The site considered here, on a nitroreductase family deazaflavin-dependent oxidoreductase from the Terrabacteria group, poses a mixed chemical problem. Charged and aromatic side chains lie among exposed backbone groups, so a minibinder must cover nonpolar surface while replacing the hydrogen bonds that water would otherwise supply. Every structure and outcome below was computed, and no binding measurement was involved.

Target sequence: MQVDIQNFADEDFCYLTTIGRRSGKPHTIEIWFAAHGTTLYLLSGGRDKADWVKNMRQQPAVQVKLATHTYTGQARILTAGTEDELARQIVFAKYTPRSTDDLTGWSNDSLAVAIDLHNEVQ

Starting 90-residue binder: MTPLEQVALEVLEERRDEKSNDVVRFRVRSPALGDPAEVSLSQYDDPDSIDDEGRIKAEITVSNDGRHRYFEIYLDADGELLGVKEYLNA

This is the structural model for those sequences.
Amino acid sequence: MQVDIQNFADEDFCYLTTIGRRSGKPHTIEIWFAAHGTTLYLLSGGRDKADWVKNMRQQPAVQVKLATHTYTGQARILTAGTEDELARQIVFAKYTPRSTDDLTGWSNDSLAVAIDLHNEVQ
Amino acid sequence: MTPLEQVALEVLEERRDEKSNDVVRFRVRSPALGDPAEVSLSQYDDPDSIDDEGRIKAEITVSNDGRHRYFEIYLDADGELLGVKEYLNA
Repeated sequence: MQVDIQNFADEDFCYLTTIGRRSGKPHTIEIWFAAHGTTLYLLSGGRDKADWVKNMRQQPAVQVKLATHTYTGQARILTAGTEDELARQIVFAKYTPRSTDDLTGWSNDSLAVAIDLHNEVQ
Repeated sequence: MTPLEQVALEVLEERRDEKSNDVVRFRVRSPALGDPAEVSLSQYDDPDSIDDEGRIKAEITVSNDGRHRYFEIYLDADGELLGVKEYLNA
């Protein structure tokens, strides 16, 4: 069953839970996102050195909380191509008007991640 | 030396973030950061805080008036500061 997350597209943050690559414990962070259909796009300024990226490379099954709703999802690291460009464009467009910083360098240089949301967790 | 390594902070308030179990938030006063700023410290528990080179990593976000500065703090096994790296955003 497809989830509908467009009501949450304007939220400033999602809360991403990844599984610790060594401990197996859940780790939850507050992070920027942009929604496109049922996929969330995120950018990592720390790229492959970010712990959430390292965790999801080992265990791509994640959870994401949007407002008061929690979803299971599958992470995909983007490397190049149309989807990679889309991820950068929509995150940039969402947060540029909400920030006093110039996000151009960050959006071009970060590692892009897609999270395909599956089911709401009850 | 990074700007964060040179900043003196007065902590006004500390609280745990209800939505992020690995985040502690501080409201601080610092001339270098502006009038009261929010500093978020994010550090995973061991062993997940240890990078591939054996360093302990913590992440710090400083938020003031819509501006966000993002730092990674690297420590050795004894907790001594090895370095700080600043990013423009998340």

Each design was compared with the reference, the best binder up to that point. Residues belong to the binder unless identified as the target's.

## Design 1

With S42G, D48S, D52Y and A90Y, the binder ranked worse, and no reliable pose emerged. In the reference, loop residue D48 hydrogen-bonded to target R22, S23 and H27, and D52 formed a salt bridge with target R22. Removing both carboxylates may have undermined this patch, although the four mutations could not be separated.

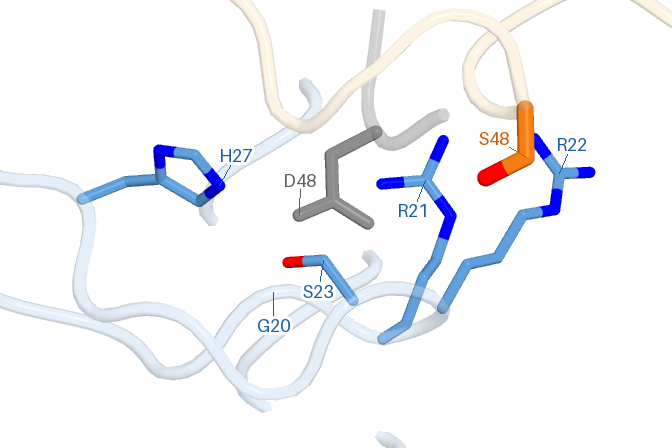
D48S laid onto the earlier pose near target R22, S23 and H27, with the old side chain gray, the new one orange and target residues blue. Throughout, dashed lines are the polar contacts of just the one model drawn; the discussion ignores those that don't recur across predictions.

## Design 2

G34V and S42N gave a far better predicted binder, which became the reference. In strand 2, S42 had only grazed target I29, whereas N42 hydrogen-bonded to the backbone of target T28, plausibly because its amide reached farther. V23, D46 and G66 also gained contacts. Loop position 34 had no stable contact before or after, but a contribution from it could not be excluded.

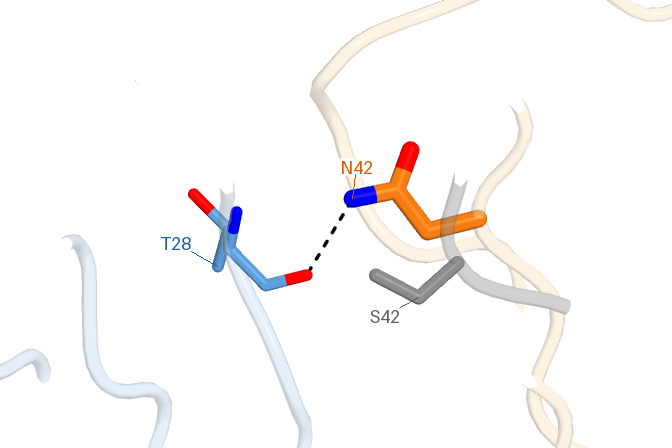
S42N beside target T28, with the old binder laid onto the new pose.

## Design 3

The pair N21V and R25F ranked worse. Loop residue 21 lost its backbone hydrogen bond to target T28, and in strand 1, F25 rested against target Y15 and E30 in place of arginine's salt bridge to E30. S40 and N42 also lost hydrogen bonds. The added packing apparently did not repay these polar losses.

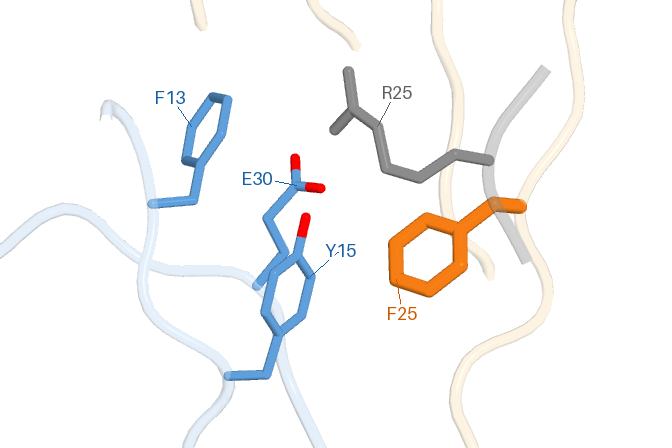
R25F with target F13, Y15 and E30.

## Design 4

P47E ranked better and was carried forward. The loop proline had made no lasting contact in the reference, while glutamate lay against target R22 and S23 and formed a backbone hydrogen bond to R22. A long acidic side chain may suit the neighborhood of this arginine, although no salt bridge appeared.

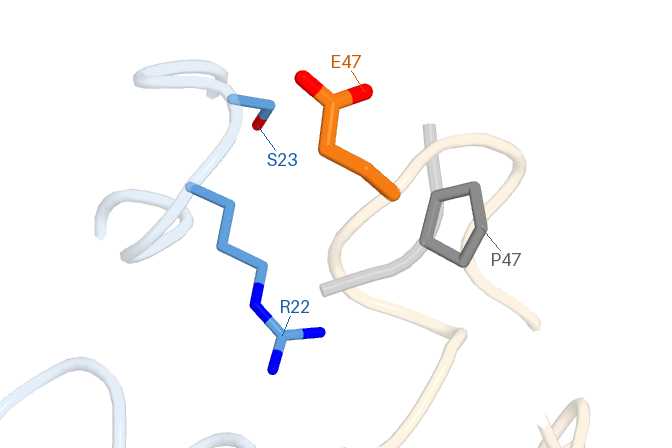
P47E beside target R22 and S23.

## Design 5

T61S was predicted to be tolerated, ranking about level with the reference, and was not retained. In strand 3, serine hydrogen-bonded to target E30, which threonine had scarcely reached. Meanwhile I50 and D52 lost their bonds to target R22, perhaps canceling the gain.

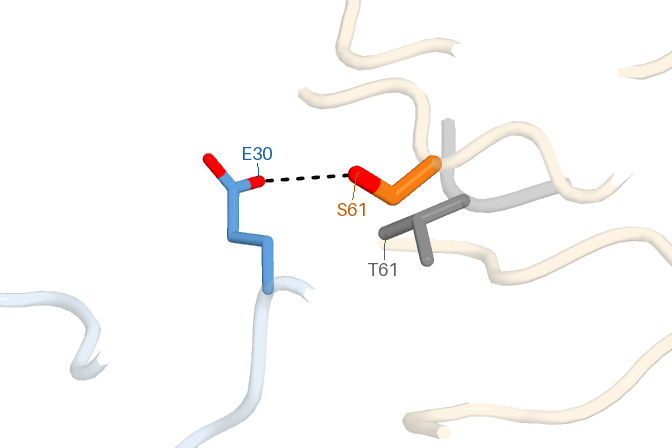
T61S beside target E30.

## Design 6

Together, E47D, E59V, L88F and N89A were predicted to be severely damaging, and left the pose uncertain. In the reference, C-terminal loop residues L88 and N89 both contacted target W106, and N89 also covered W32. Enlarging one and truncating the other may have spoiled that fit, but shortening E47 or replacing E59 could also have been responsible.

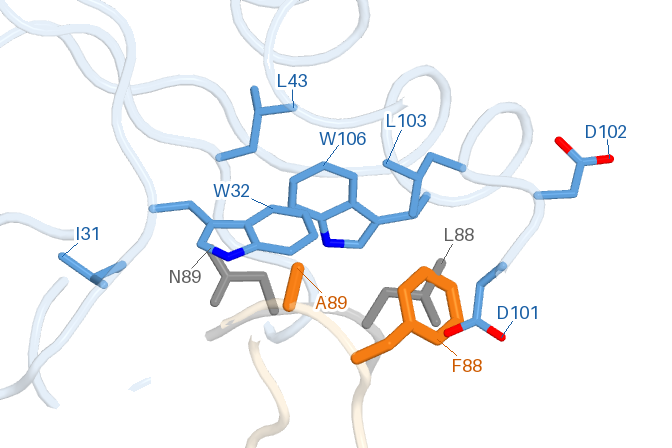
L88F and N89A near target W32, L103 and W106.

## Design 7

The binder carrying K19Y and E59D ranked far worse. Loop position 19 stayed out of regular contact, and D59 in strand 3 kept a negative charge near target D51, as glutamate had. The likely repulsion therefore persisted, but the contacts did not explain so large a decline.

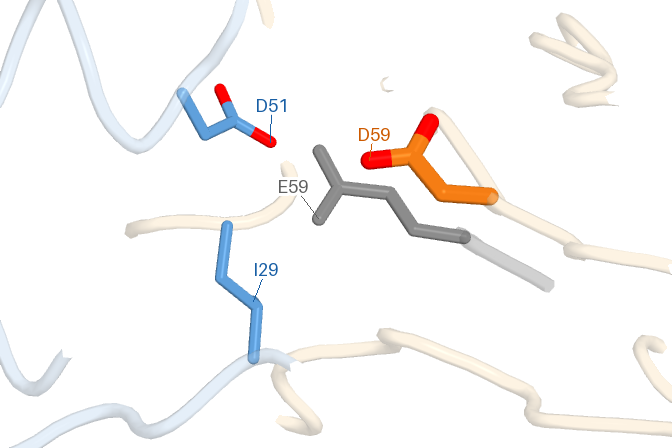
E59D near target I29 and D51.

## Design 8

The combination of F26I, P36E, E59Q and Y74F was predicted to be advantageous, and all four mutations entered the reference. Only position 59 engaged the target, where a neutral amide replaced the like-charge pairing with a hydrogen bond to target D51. This offered the simplest explanation, though it was not tested alone. R25 also gained packing against target Y15, while E47 lost its backbone hydrogen bond.

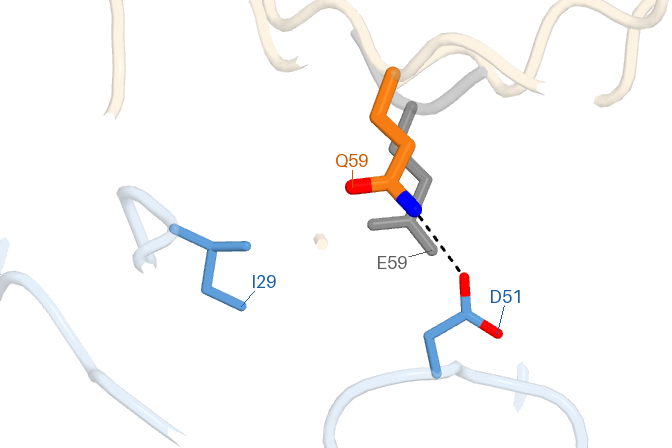
E59Q near target I29 and D51.

## Design 9

D46T alone yielded a far poorer predicted binder. The loop aspartate had hydrogen-bonded to target S23 and H27 and lain against K25, whereas threonine merely touched H27. N42 also switched its backbone partner from target T28 to E30. The carboxylate thus seemed to help position the binder.

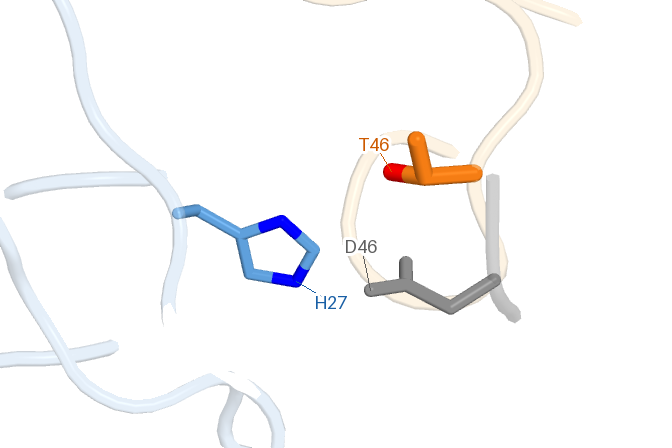
D46T beside target H27, with the old binder laid onto the new pose.

## Design 10

Combining D46T with K57R, R69N and L88Y also ranked far worse. T46 had no persistent contact, and N69 in strand 4 gave up the salt bridge to target D101. R57 preserved the bridge to target D51, while Y88 exchanged target W106 for L103. Since D46T alone had been costly, the other mutations could not be judged.

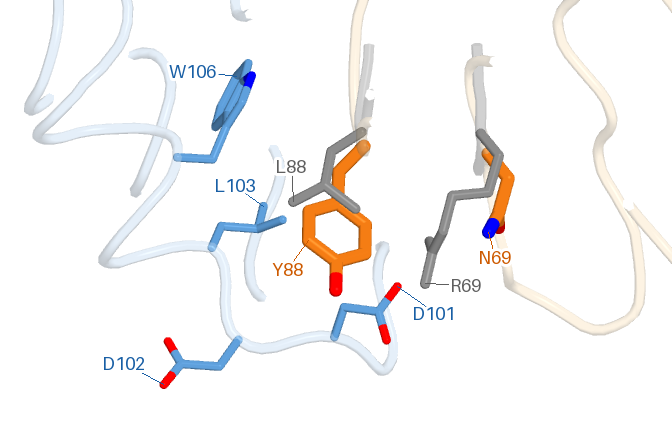
L88Y and R69N near target D101, L103 and W106.

## Design 11

The conservative mutation D48E was predicted to be strongly damaging. Glutamate kept the packing against target G20, R22 and H27 and the bonds to S23, but lost the hydrogen bond to the R22 backbone. R25 also left target Y15. One extra methylene probably misplaced the carboxylate against this target loop.

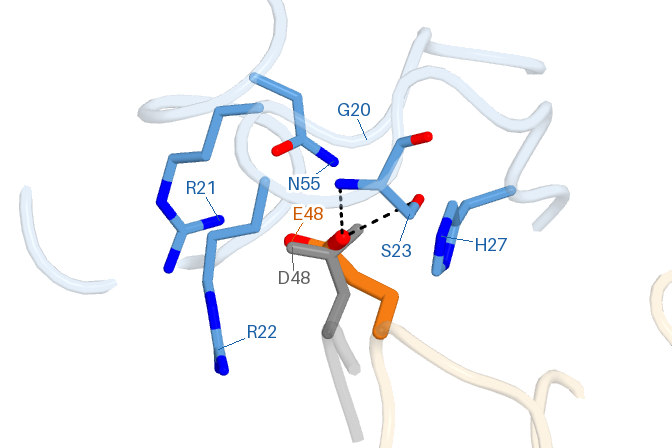
D48E among target G20, R22, S23 and H27.

## Design 12

V23Q, D46L, I50E and N89R, all in loops, produced a far poorer predicted binder. Q23 moved from target T28 and I29 to Y15, L46 lost aspartate's contacts, and E50 lacked the backbone hydrogen bond to target R22. R89 still touched target W106 but no longer W32. The loss at position 46 echoed design 9, though any of the four may have contributed.

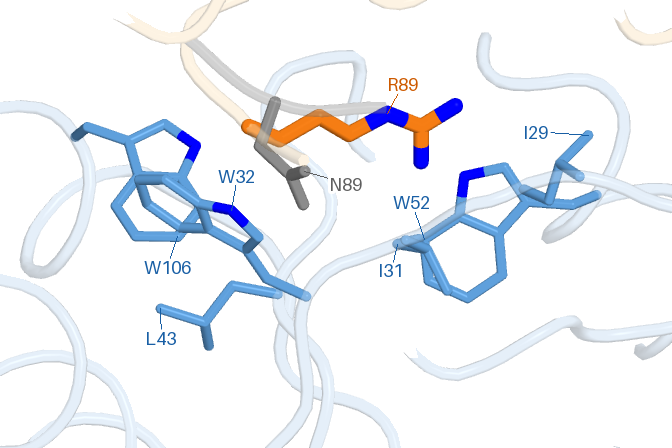
N89R near target I31, W32 and W106.

## Design 13

With E47Y, the binder ranked far worse and could not be placed with confidence. Glutamate had lain along target R22 and S23. A bulky, neutral ring may have matched this basic loop poorly, but without a dependable pose the cause remained open.

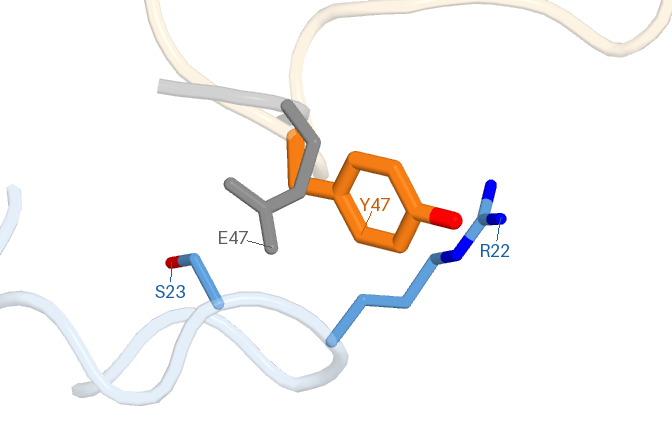
E47Y beside target R22 and S23.

## Design 14

N42S, D48E, Y87L and L88A together ranked far worse, again without a trustworthy pose. The set included D48E, already unfavorable alone, and removed the amide that had bonded to target T28. It also shrank Y87 in strand 5, which had covered target G45 and G46, and L88, which had met target D101 and W106.

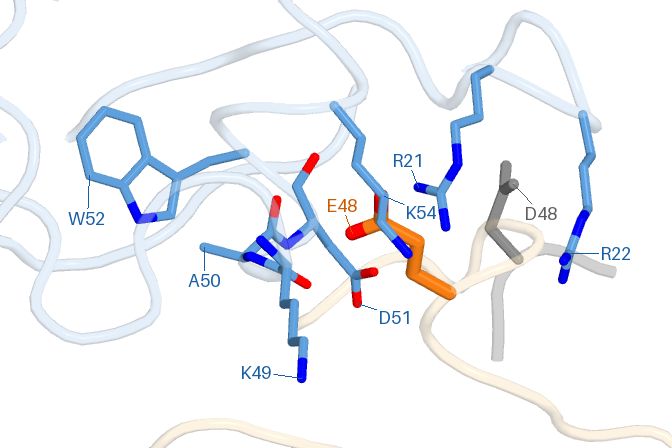
D48E laid onto the earlier pose, with target R21, R22, D51 and K54.

## Design 15

A far poorer predicted binder resulted from G66K and L88V. In its loop, K66 kept glycine's backbone bonds to target T100 and added packing along R98 to T100. V88 left target D101 for W32 and L103 while keeping W106, and D52 lost its salt bridge to target R22. Lysine near target R98 may have been unfavorable, but neither mutation was isolated.

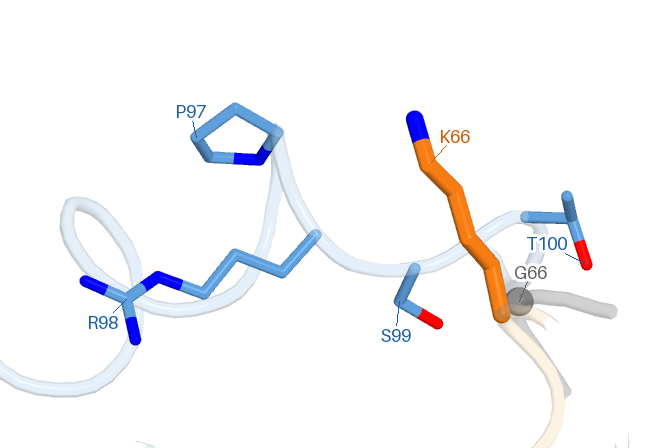
G66K beside target R98, S99 and T100.

## Design 16

E47M with R67K was predicted to be highly damaging. Methionine packed against target R22 and S23 as glutamate had, but without the charge. In strand 4, K67 lost arginine's salt bridge to target D101, and neighboring G66 lost a hydrogen bond to target T100. Poorer electrostatic matching at either end of the site could have caused the decline.

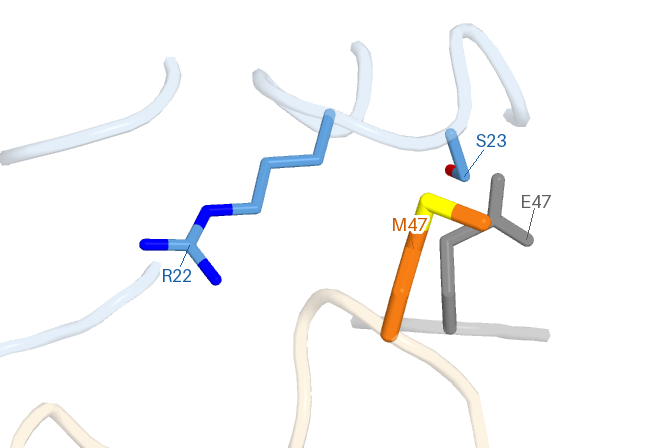
E47M beside target R22 and S23.

## Design 17

The set K19R, R29P, E36P and N42S ranked far worse and gave no well-defined complex. Of these positions, only 42 had consistently contacted the target, through the T28 backbone. Losing that bond was one plausible cause, and distortion of the binder's loops by two prolines was another.

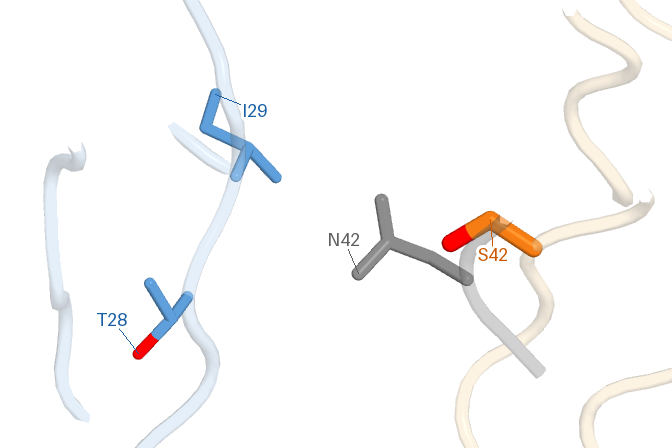
N42S beside target T28 and I29.

## Design 18

On its own, N21V ranked far worse. Asparagine had packed against target H27 while its backbone bonded to that of target T28, and valine barely reached P26 and T28. Its branched side chain may have disfavored the required loop shape, consistent with the bond lost in design 3.

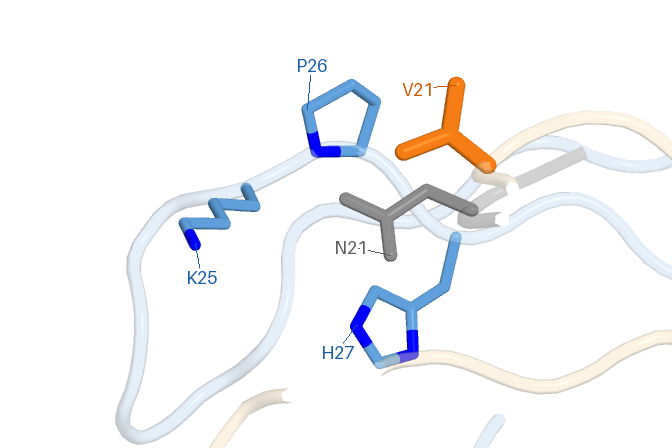
N21V near target K25, P26 and H27.

## Design 19

L88H made a far poorer predicted binder. Histidine kept leucine's contacts with target D101 and W106, and added packing on L103 and a backbone hydrogen bond to W106. Elsewhere, however, N21, R25 and N42 lost contacts with target H27, Y15 and T28, respectively. The polar ring may have shifted the binder at the expense of the central interface.

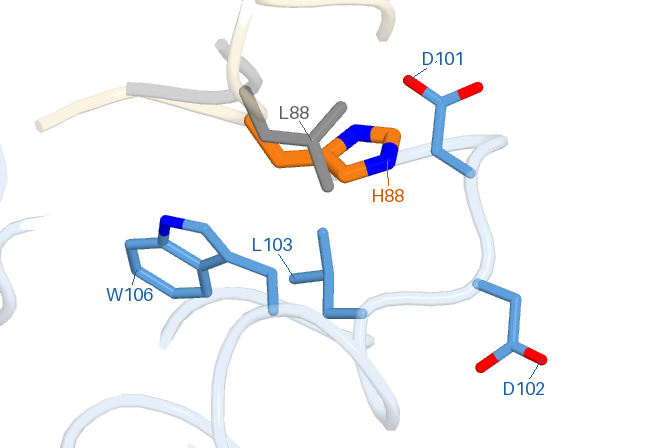
L88H near target D101, L103 and W106.

## The final design and the target's preferences

Design 8 was the best overall and ranked far better than the start, with a confidently predicted interface. It carried F26I, G34V, P36E, S42N, P47E, E59Q and Y74F.

Final sequence: MTPLEQVALEVLEERRDEKSNDVVRIRVRSPALVDEAEVSLNQYDDEDSIDDEGRIKAQITVSNDGRHRYFEIFLDADGELLGVKEYLNA

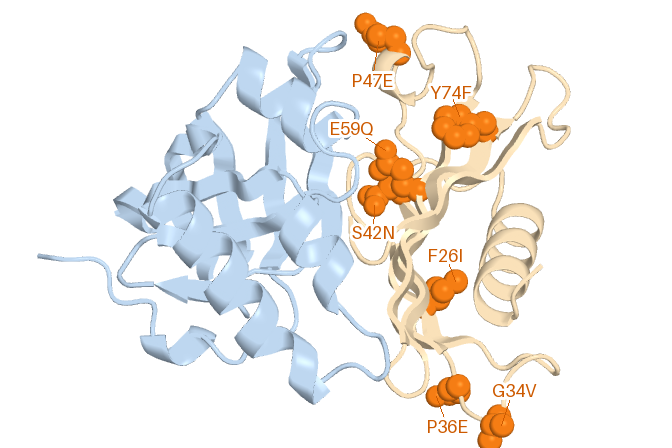
The final complex, with the target pale blue, the binder pale orange and side chains differing from the start as orange spheres.

The predictions favored an acidic binder loop against target R22, S23, K25 and H27, with aspartate at 46 and 48 and glutamate at 47, each supported by single mutations, and D52 pairing with target R22. Along the target's T28 strand, they favored asparagine at 21 and, less directly, at 42, with R25 meeting target E30. Target D51 appeared best served by K57 and a neutral glutamine at 59. At the other end, the preferred design paired R67 and R69 with target D101, and placed L88 against target W106 and N89 against both W32 and W106.

The predictions argued against removing the acidic loop's charges, lengthening D48, placing valine at 21 or histidine at 88, and probably against an acid beside target D51. Added local contacts were a poor guide when established hydrogen bonds and salt bridges were lost elsewhere.